Interviewer: The target is holo-ACP synthase from Bradyrhizobium: MKRRGIRYLERLFTANEIDAGTNRRDAAGFFARRFAAKEACAKALGTGITGRVGWHDIDISTDGLGAPKIALSGGALRRARRLAPKDSKISAHVSFTTARGICLAIVVVEATAVSIERIS

The starting minibinder is: MKEKFRIIGIAAFYLPESKDLSEEERFKNILEIAVELLEKFLPPSVVKKFKKEIEKNNKGSFSFDKENKSFSFDLEDGEATLFYKEKEQ

Predicted complex (target, then binder):
């Protein structure tokens, strides 16, 4: 369990996420919320964690104020760009909570049209 | 004129302390939490319609596709997912 638990974490989470969660009193809750966030992200992208969207393409971190942040890379970012309107700026947002025996995460992938007015 | 594109994914998992809850209680808790979080990202009218459609069905799995909006909600053995896609204007 212990060694397989570490490998299981490394399969699902980035090194940054593992480092952030390892010494917390509620490490299980910490990882459960991030697992839910990665699942929510995969649902938004419409692929699941299969094909070209990998677990490590989605990174959940915390900013200096403690707010959760989500970053897309590799296959996840490529998928988001394919879904978005052409010439859009992609942003992603995450929120999660644990309450009433439920761990729930929401991921929002937004695209804002970019009007590039080059040089007048 | 701004073009908007927004896709929302939701995932939920039951924690061990919820094992004694009825199926209906679990669903209600997921819905209440999802609504609270969705209000941070969606217009109140959209969230209200989402909640109404789910309460009308009183079950976890349904889909709603009306006007410029698509909803899909699926509850599966200790896991729940929701997919929302807003169509272009």
């Amino acid at each position: 369990m212990k060694r397989r638990g570490i490998r299981y974490l490394e399969r699902l989470f980035t090194a940054n996420e593992i480092d952030a969660g390892t010494n917390r009193r509620d490490a299980a809750g910490f990882f459960a919320r991030r697992f839910a966030a990665k699942e929510a992200c995969a649902k938004a992208l419409g692929t699941g964690i299969t094909g070209r969207v990998g677990w490590h393409d989605i990174d959940i971190s915390t900013d200096g104020l403690g707010a959760p942040k989500i970053a897309l890379s590799g296959g996840a970012l490529r998928r988001a760009r394919r879904l978005a309107p052409k010439d859009s700026k992609i942003s992603a947002h995450v929120s999660f909570t644990t309450a009433r025996g439920i761990c729930l995460a929401i991921v929002v992938v937004e695209a804002t049209a970019v009007s590039i007015e080059r040089i007048s | 004129m701004k073009e908007k594109f927004r896709i929302i994914g939701i995932a939920a998992f039951y924690l061990p302390e919820s094992k004694d809850l009825s199926e209906e209680e679990r669903f209600k808790n997921i819905l209440e939490i999802a609504v609270e979080l969705l209000e941070k990202f969606l217009p109140p009218s959209v969230v209200k319609k989402f909640k109404k459609e789910i309460e009308k069905n009183n079950k976890g799995s349904f889909s709603f596709d009306k006007e410029n909006k698509s909803f899909s909600f699926d509850l599966e053995d200790g896991e729940a997912t929701l997919f929302y896609k807003e169509k272009e204007q």

Designer: All structures and effects on binding here are computed predictions, not measurements.

Interviewer: In the binder's first strand, I8 rests against target V108. Is I8A predicted to be beneficial, detrimental or neutral?

Designer: Beneficial, so it becomes the current lead. Alanine still reaches V108, while neighboring binder I7 trades target L83 for L45 and V109. The smaller side chain may let the strand settle differently.

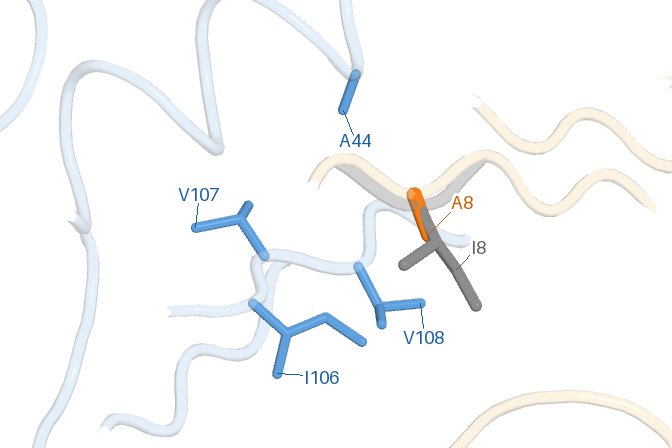
I8A near target V108, with the old side chain gray, the new one orange and target residues blue. Each close-up shows one of several predicted models, with close polar atoms joined by dashes; a bond that most other predictions lack is treated as absent in the text.

Interviewer: A34, in the binder's second helix, only grazes target L104. Does A34F make the modelled binder stickier?

Designer: No, less sticky in the prediction. The ring packs against L104, but binder I7, L15 and N29 lose contacts, suggesting that its bulk displaces other parts of the interface.

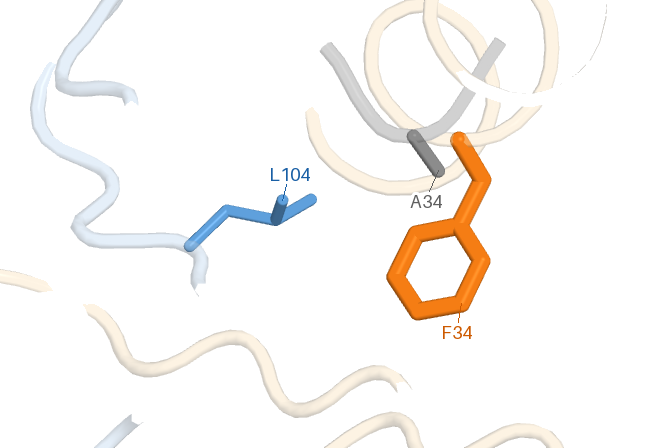
A34F beside target L104.

Interviewer: Binder S18, in the first helix, hydrogen-bonds to the backbone of target G101. Does S18A outperform the current lead?

Designer: No, predicted performance is on par. Alanine keeps touching G101 without that bond, so the hydroxyl seems dispensable.

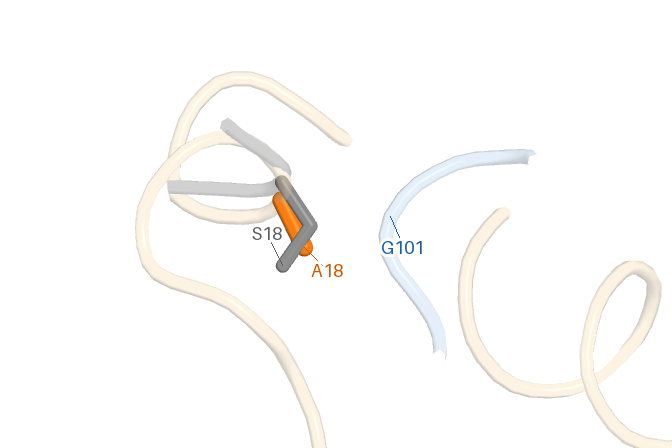
S18A beside target G101.

Interviewer: Binder R6 forms a salt bridge with target E110, and loop residue L15 lies against target T98 and G101 through C103. Would R6E with L15E bind better or worse?

Designer: Far worse, by prediction, with no reliable pose. R6E would confront E110 with a like charge, and L15E puts charge into a largely nonpolar contact. Either could be responsible.

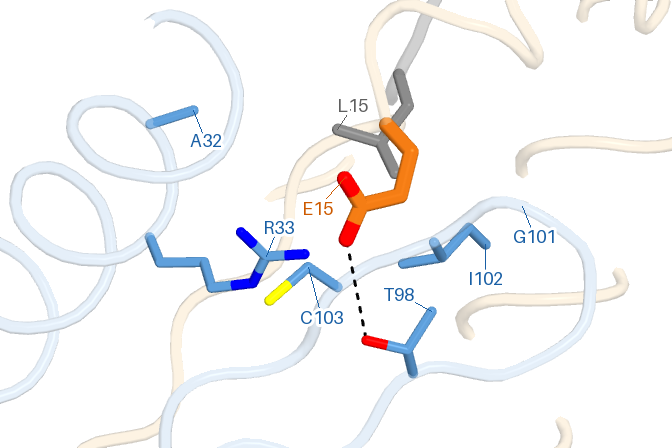
L15E among target A32, T98, G101, I102 and C103.

Interviewer: Binder A8 touches target V108, A11 meets target E39 and A40, and L15 sits by target G101. Where does A8Q, A11I and L15R together land?

Designer: Far below the current lead in predicted binding, again without a trustworthy pose. Isoleucine may crowd the target helix, or glutamine and arginine may suit their nonpolar surroundings poorly, but I can't separate these effects.

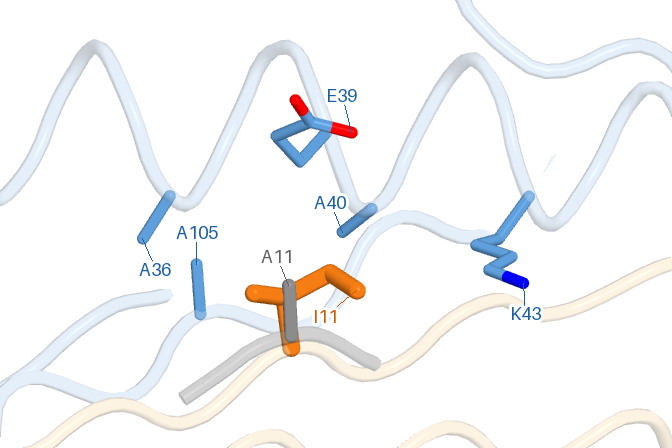
A11I near target E39, A40, K43 and A105.

Interviewer: Binder E32, in the second helix, makes a salt bridge to target R100. I need something at least as good as the current lead. Does E32I clear that bar?

Designer: Yes, it is predicted to match it, though the lead stays. Isoleucine packs against R100, and binder E36 also loses its bridge to that arginine. Nonpolar contact may compensate, or those bridges may contribute little.

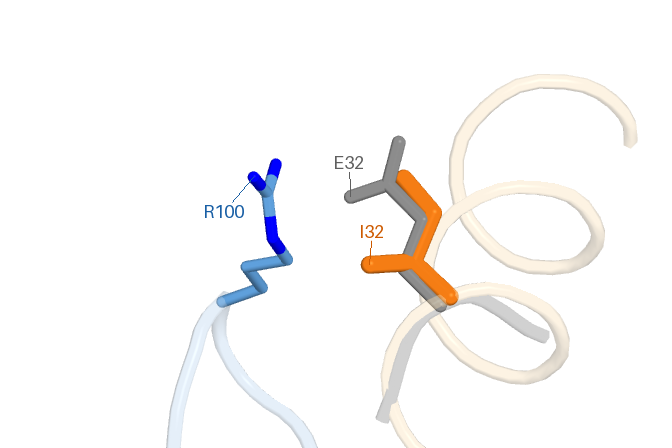
E32I beside target R100.

Interviewer: Binder N29, in the same helix, touches target R100 and I102 and hydrogen-bonds to R100's backbone. Binder K59, in a loop, has no lasting target contact. How would you label N29T with K59G?

Designer: Beneficial in the prediction, and both changes carry forward. Threonine gives up the bond but adds target A99, while binder L21 gains R100 and I102. G59 stays clear of the target. Closer packing around this target loop could explain the gain, though neither change is isolated.

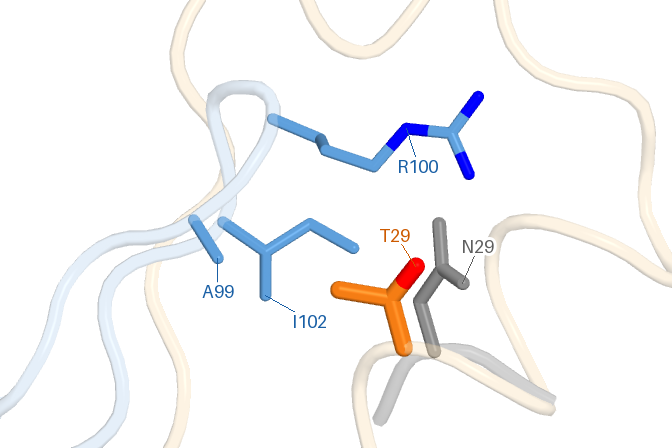
N29T with target A99, R100 and I102.

Interviewer: Binder I10, on the first strand, lies against target L104 and I106, while the binder's helical E39 makes no steady contact. Is I10F with E39S stickier?

Designer: No, it is predicted to be less sticky. Phenylalanine keeps the same partners and serine finds none, so the contacts don't explain the drop.

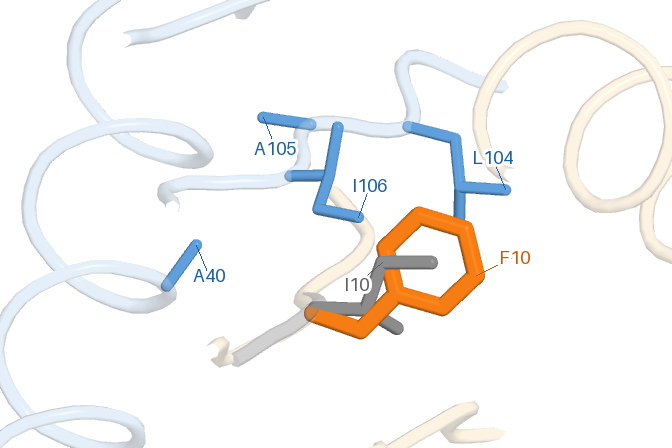
I10F near target L104, A105 and I106.

Interviewer: Binder F13 touches target A32 and F35, and L15 touches target A28, A32, G101 and C103. Does F13M with L15Q beat the current lead?

Designer: No, they are level in the prediction. Methionine keeps the ring's partners, glutamine retains A32 and G101, and both preserve their backbone hydrogen bonds. That pairing may matter more than the exact side chains.

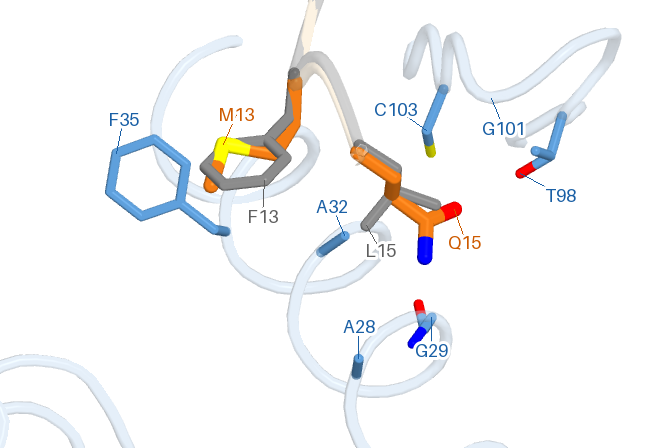
F13M and L15Q near target A32, F35, G101 and C103.

Interviewer: Along the binder's first strand, I7 contacts target A44, L45 and V109, I10 contacts L104 and I106, and A12 skims L104. Better or worse with I7L, I10S and A12R?

Designer: Predicted binding is worse. Leucine shifts its packing to target L83. Serine loses its nonpolar partners, with a backbone hydrogen bond to target K43 appearing instead, and arginine leans on L104. Lost hydrophobic packing at 7 or 10 is a plausible cause.

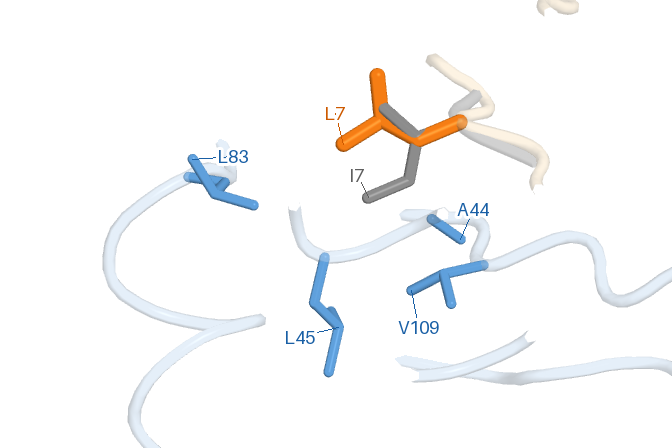
I7L among target A44, L45, L83 and V109.

Interviewer: On that strand, binder K2 has no steady partner, F5 touches target L83, A84, P85 and A111, and A12 still skims L104. Where does the K2N, F5M and A12L variant land?

Designer: Above the current lead in predicted binding, and replaces it. N2 remains free, methionine lets go of P85, and L12 makes only glancing contact. Binder E3 gains a backbone hydrogen bond with target A113, so longer strand pairing may be the benefit, whichever change produces it.

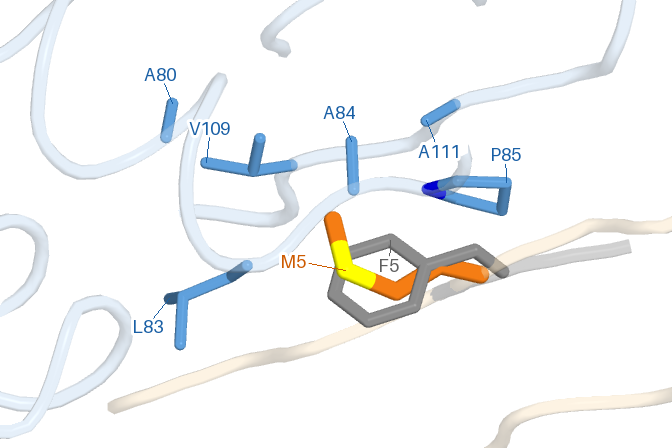
F5M near target L83, A84, P85 and A111.

Interviewer: Binder M5 now meets target L83, A84 and A111, and I10 meets target I106. Does M5F with I10S at least hold level?

Designer: No, it is predicted to fall short. The ring regains P85, but serine scarcely reaches its neighbors. I suspect the lost nonpolar bulk at 10, since the earlier variant containing I10S also declines.

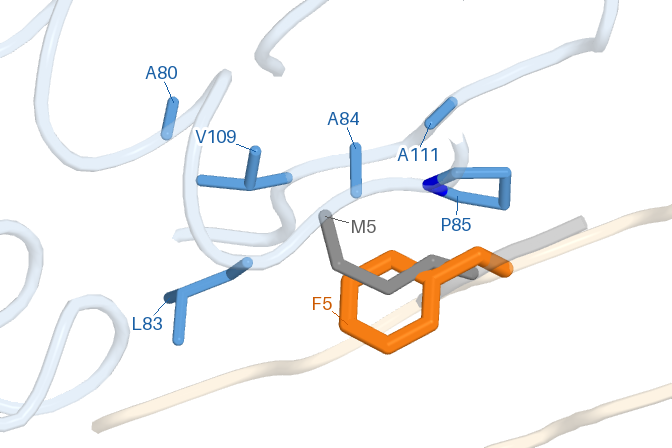
M5F near target L83, A84, P85 and A111.

Interviewer: Binder E3 pairs through its backbone with target A113. Which label fits E3L?

Designer: Beneficial, as computed, making it the current lead. Leucine packs against target E110, binder N2 takes over the A113 bond, and binder K4 bonds to target A111 and touches P85. Removing a negative charge near E110 may help the strand's tip lie closer.

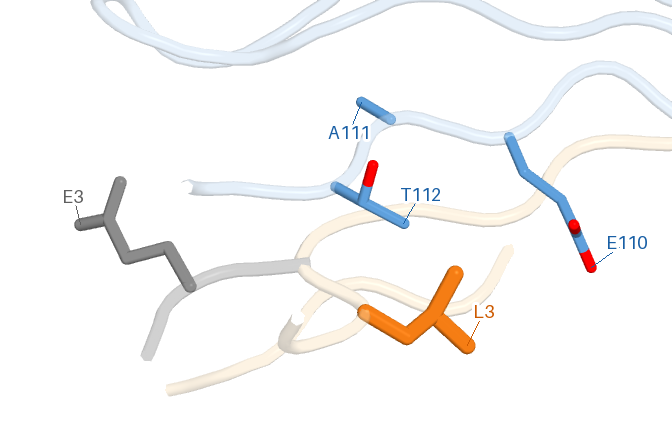
E3L near target E110, A111 and T112, with the old binder laid onto the new pose.

Interviewer: Binder M5 rests by target L83, A84 and A111. In the binder's helices, E17 brushes target R100 and G101, and A34 brushes L104. Do M5F, E17Y and A34L add stickiness?

Designer: No, predicted stickiness is about equal. Phenylalanine swaps A84 for P85, while tyrosine and leucine make fuller contact with their existing neighbors. More contact evidently need not help. The tie also supports suspecting I10S over M5F earlier.

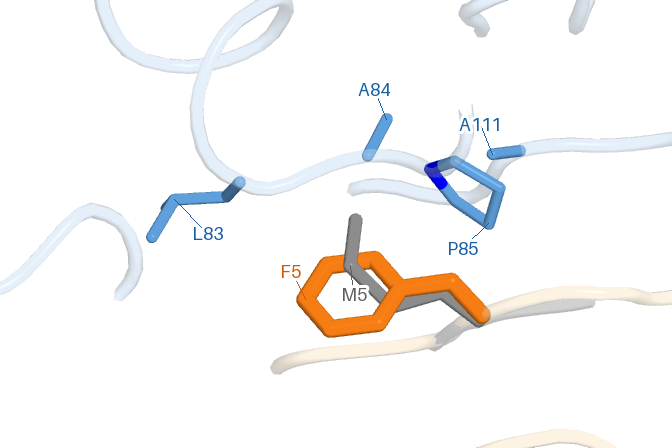
M5F with target L83, A84, P85 and A111.

Interviewer: In the binder's second helix, L38 hardly reaches target I106, and F41 covers target H93, S95, I106 and V108. Does L38M with F41W outperform the current lead?

Designer: No, the prediction is a tie. Methionine has no stable partner, while tryptophan keeps most of the packing and hydrogen-bonds to S95. This patch seems to accommodate a larger ring without rewarding it.

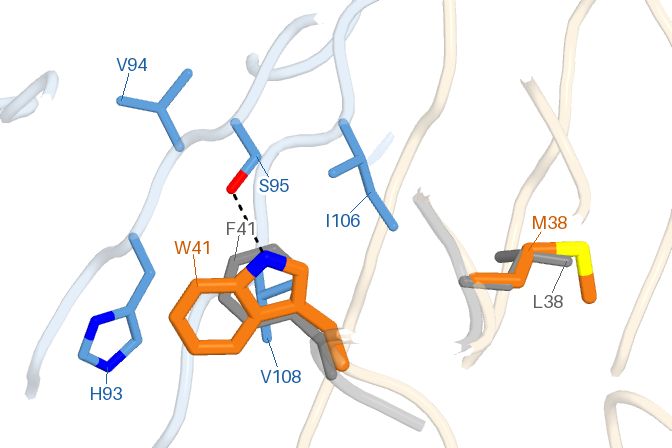
F41W and L38M near target H93, S95, I106 and V108.

Interviewer: Binder A11 touches target E39 and A40, and helical L37 spans target S95, F96 and L104 through I106. Better or worse with A11G and L37M?

Designer: Neither, as modelled. Glycine loses the side-chain packing but keeps the backbone bond to target A105, and methionine exchanges S95 for T97. The methyl at 11 looks expendable in this combination.

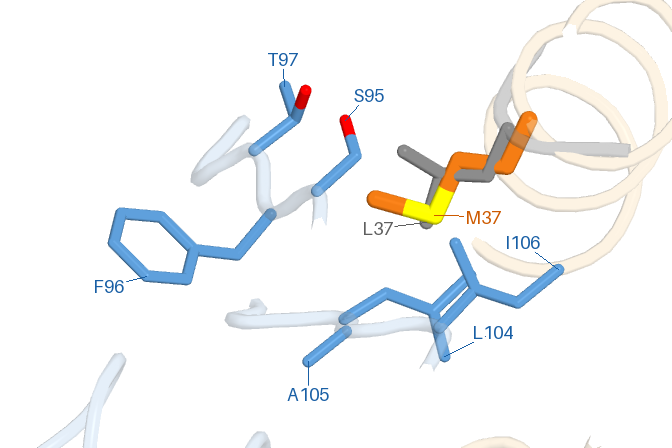
L37M near target F96, T97, L104 and I106.

Interviewer: With binder L37 and F41 on those same target strands, where does L37F with F41Y land?

Designer: On par in predicted binding, so the lead stays. Both keep their partners, with phenylalanine adding target T97 and tyrosine hydrogen-bonding to target S95. The surface appears to accept several large side chains.

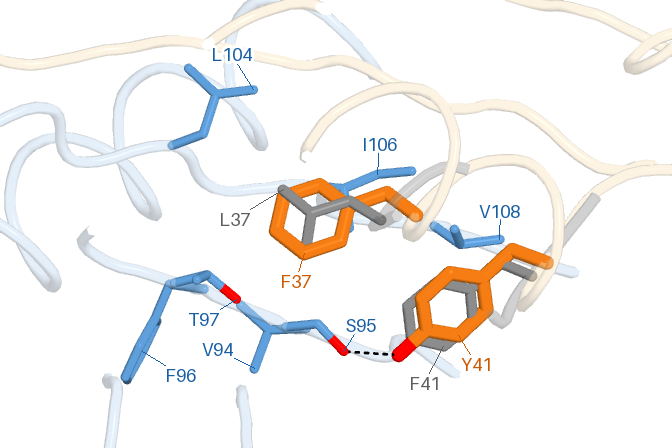
L37F and F41Y near target S95, F96, T97, I106 and V108.

Interviewer: Which design is best overall?

Designer: The one carrying K2N, E3L, F5M, I8A, A12L, N29T and K59G. Its predicted binding is far better than the start's, and its modelled interface is confident.

Its sequence is: MNLKMRIAGIALFYLPESKDLSEEERFKTILEIAVELLEKFLPPSVVKKFKKEIEKNNGGSFSFDKENKSFSFDLEDGEATLFYKEKEQ

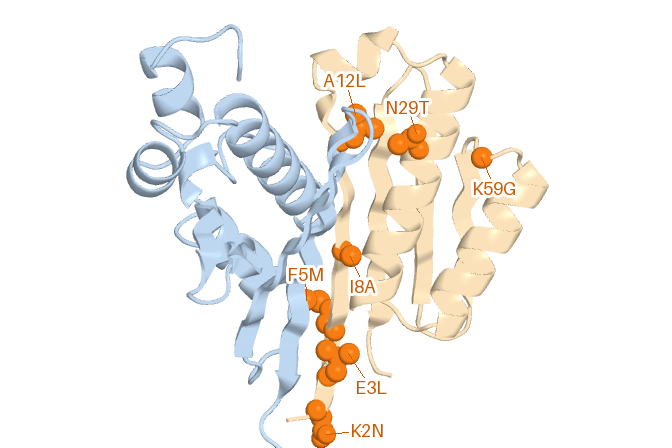
The final complex, with the target pale blue, the binder pale orange and side chains differing from the start as orange spheres.

Interviewer: What does this target want from a binder?

Designer: The predictions favor a long strand paired backbone to backbone with the target from G101 to A113. Along it, they favor leucine over glutamate at binder position 3, methionine or phenylalanine at 5, isoleucine at 7 and 10, and small residues at 8 and 11. Arginine at 6 complements target E110, while 13 and 15 tolerate methionine and glutamine together.

The binder's second helix supplies nonpolar cover: T29, I30 and I33 around target A99, I102 and L104, a large hydrophobic residue at 37, and an aromatic at 41 over target I106 and V108. Added hydrogen bonds to target S95 bring no predicted gain.

Avoid phenylalanine at 34. Also be wary of serine or phenylalanine at 10, glutamate at 6, glutamine at 8, isoleucine at 11 and charge at 15, though the predictions count against these only in combination with other changes.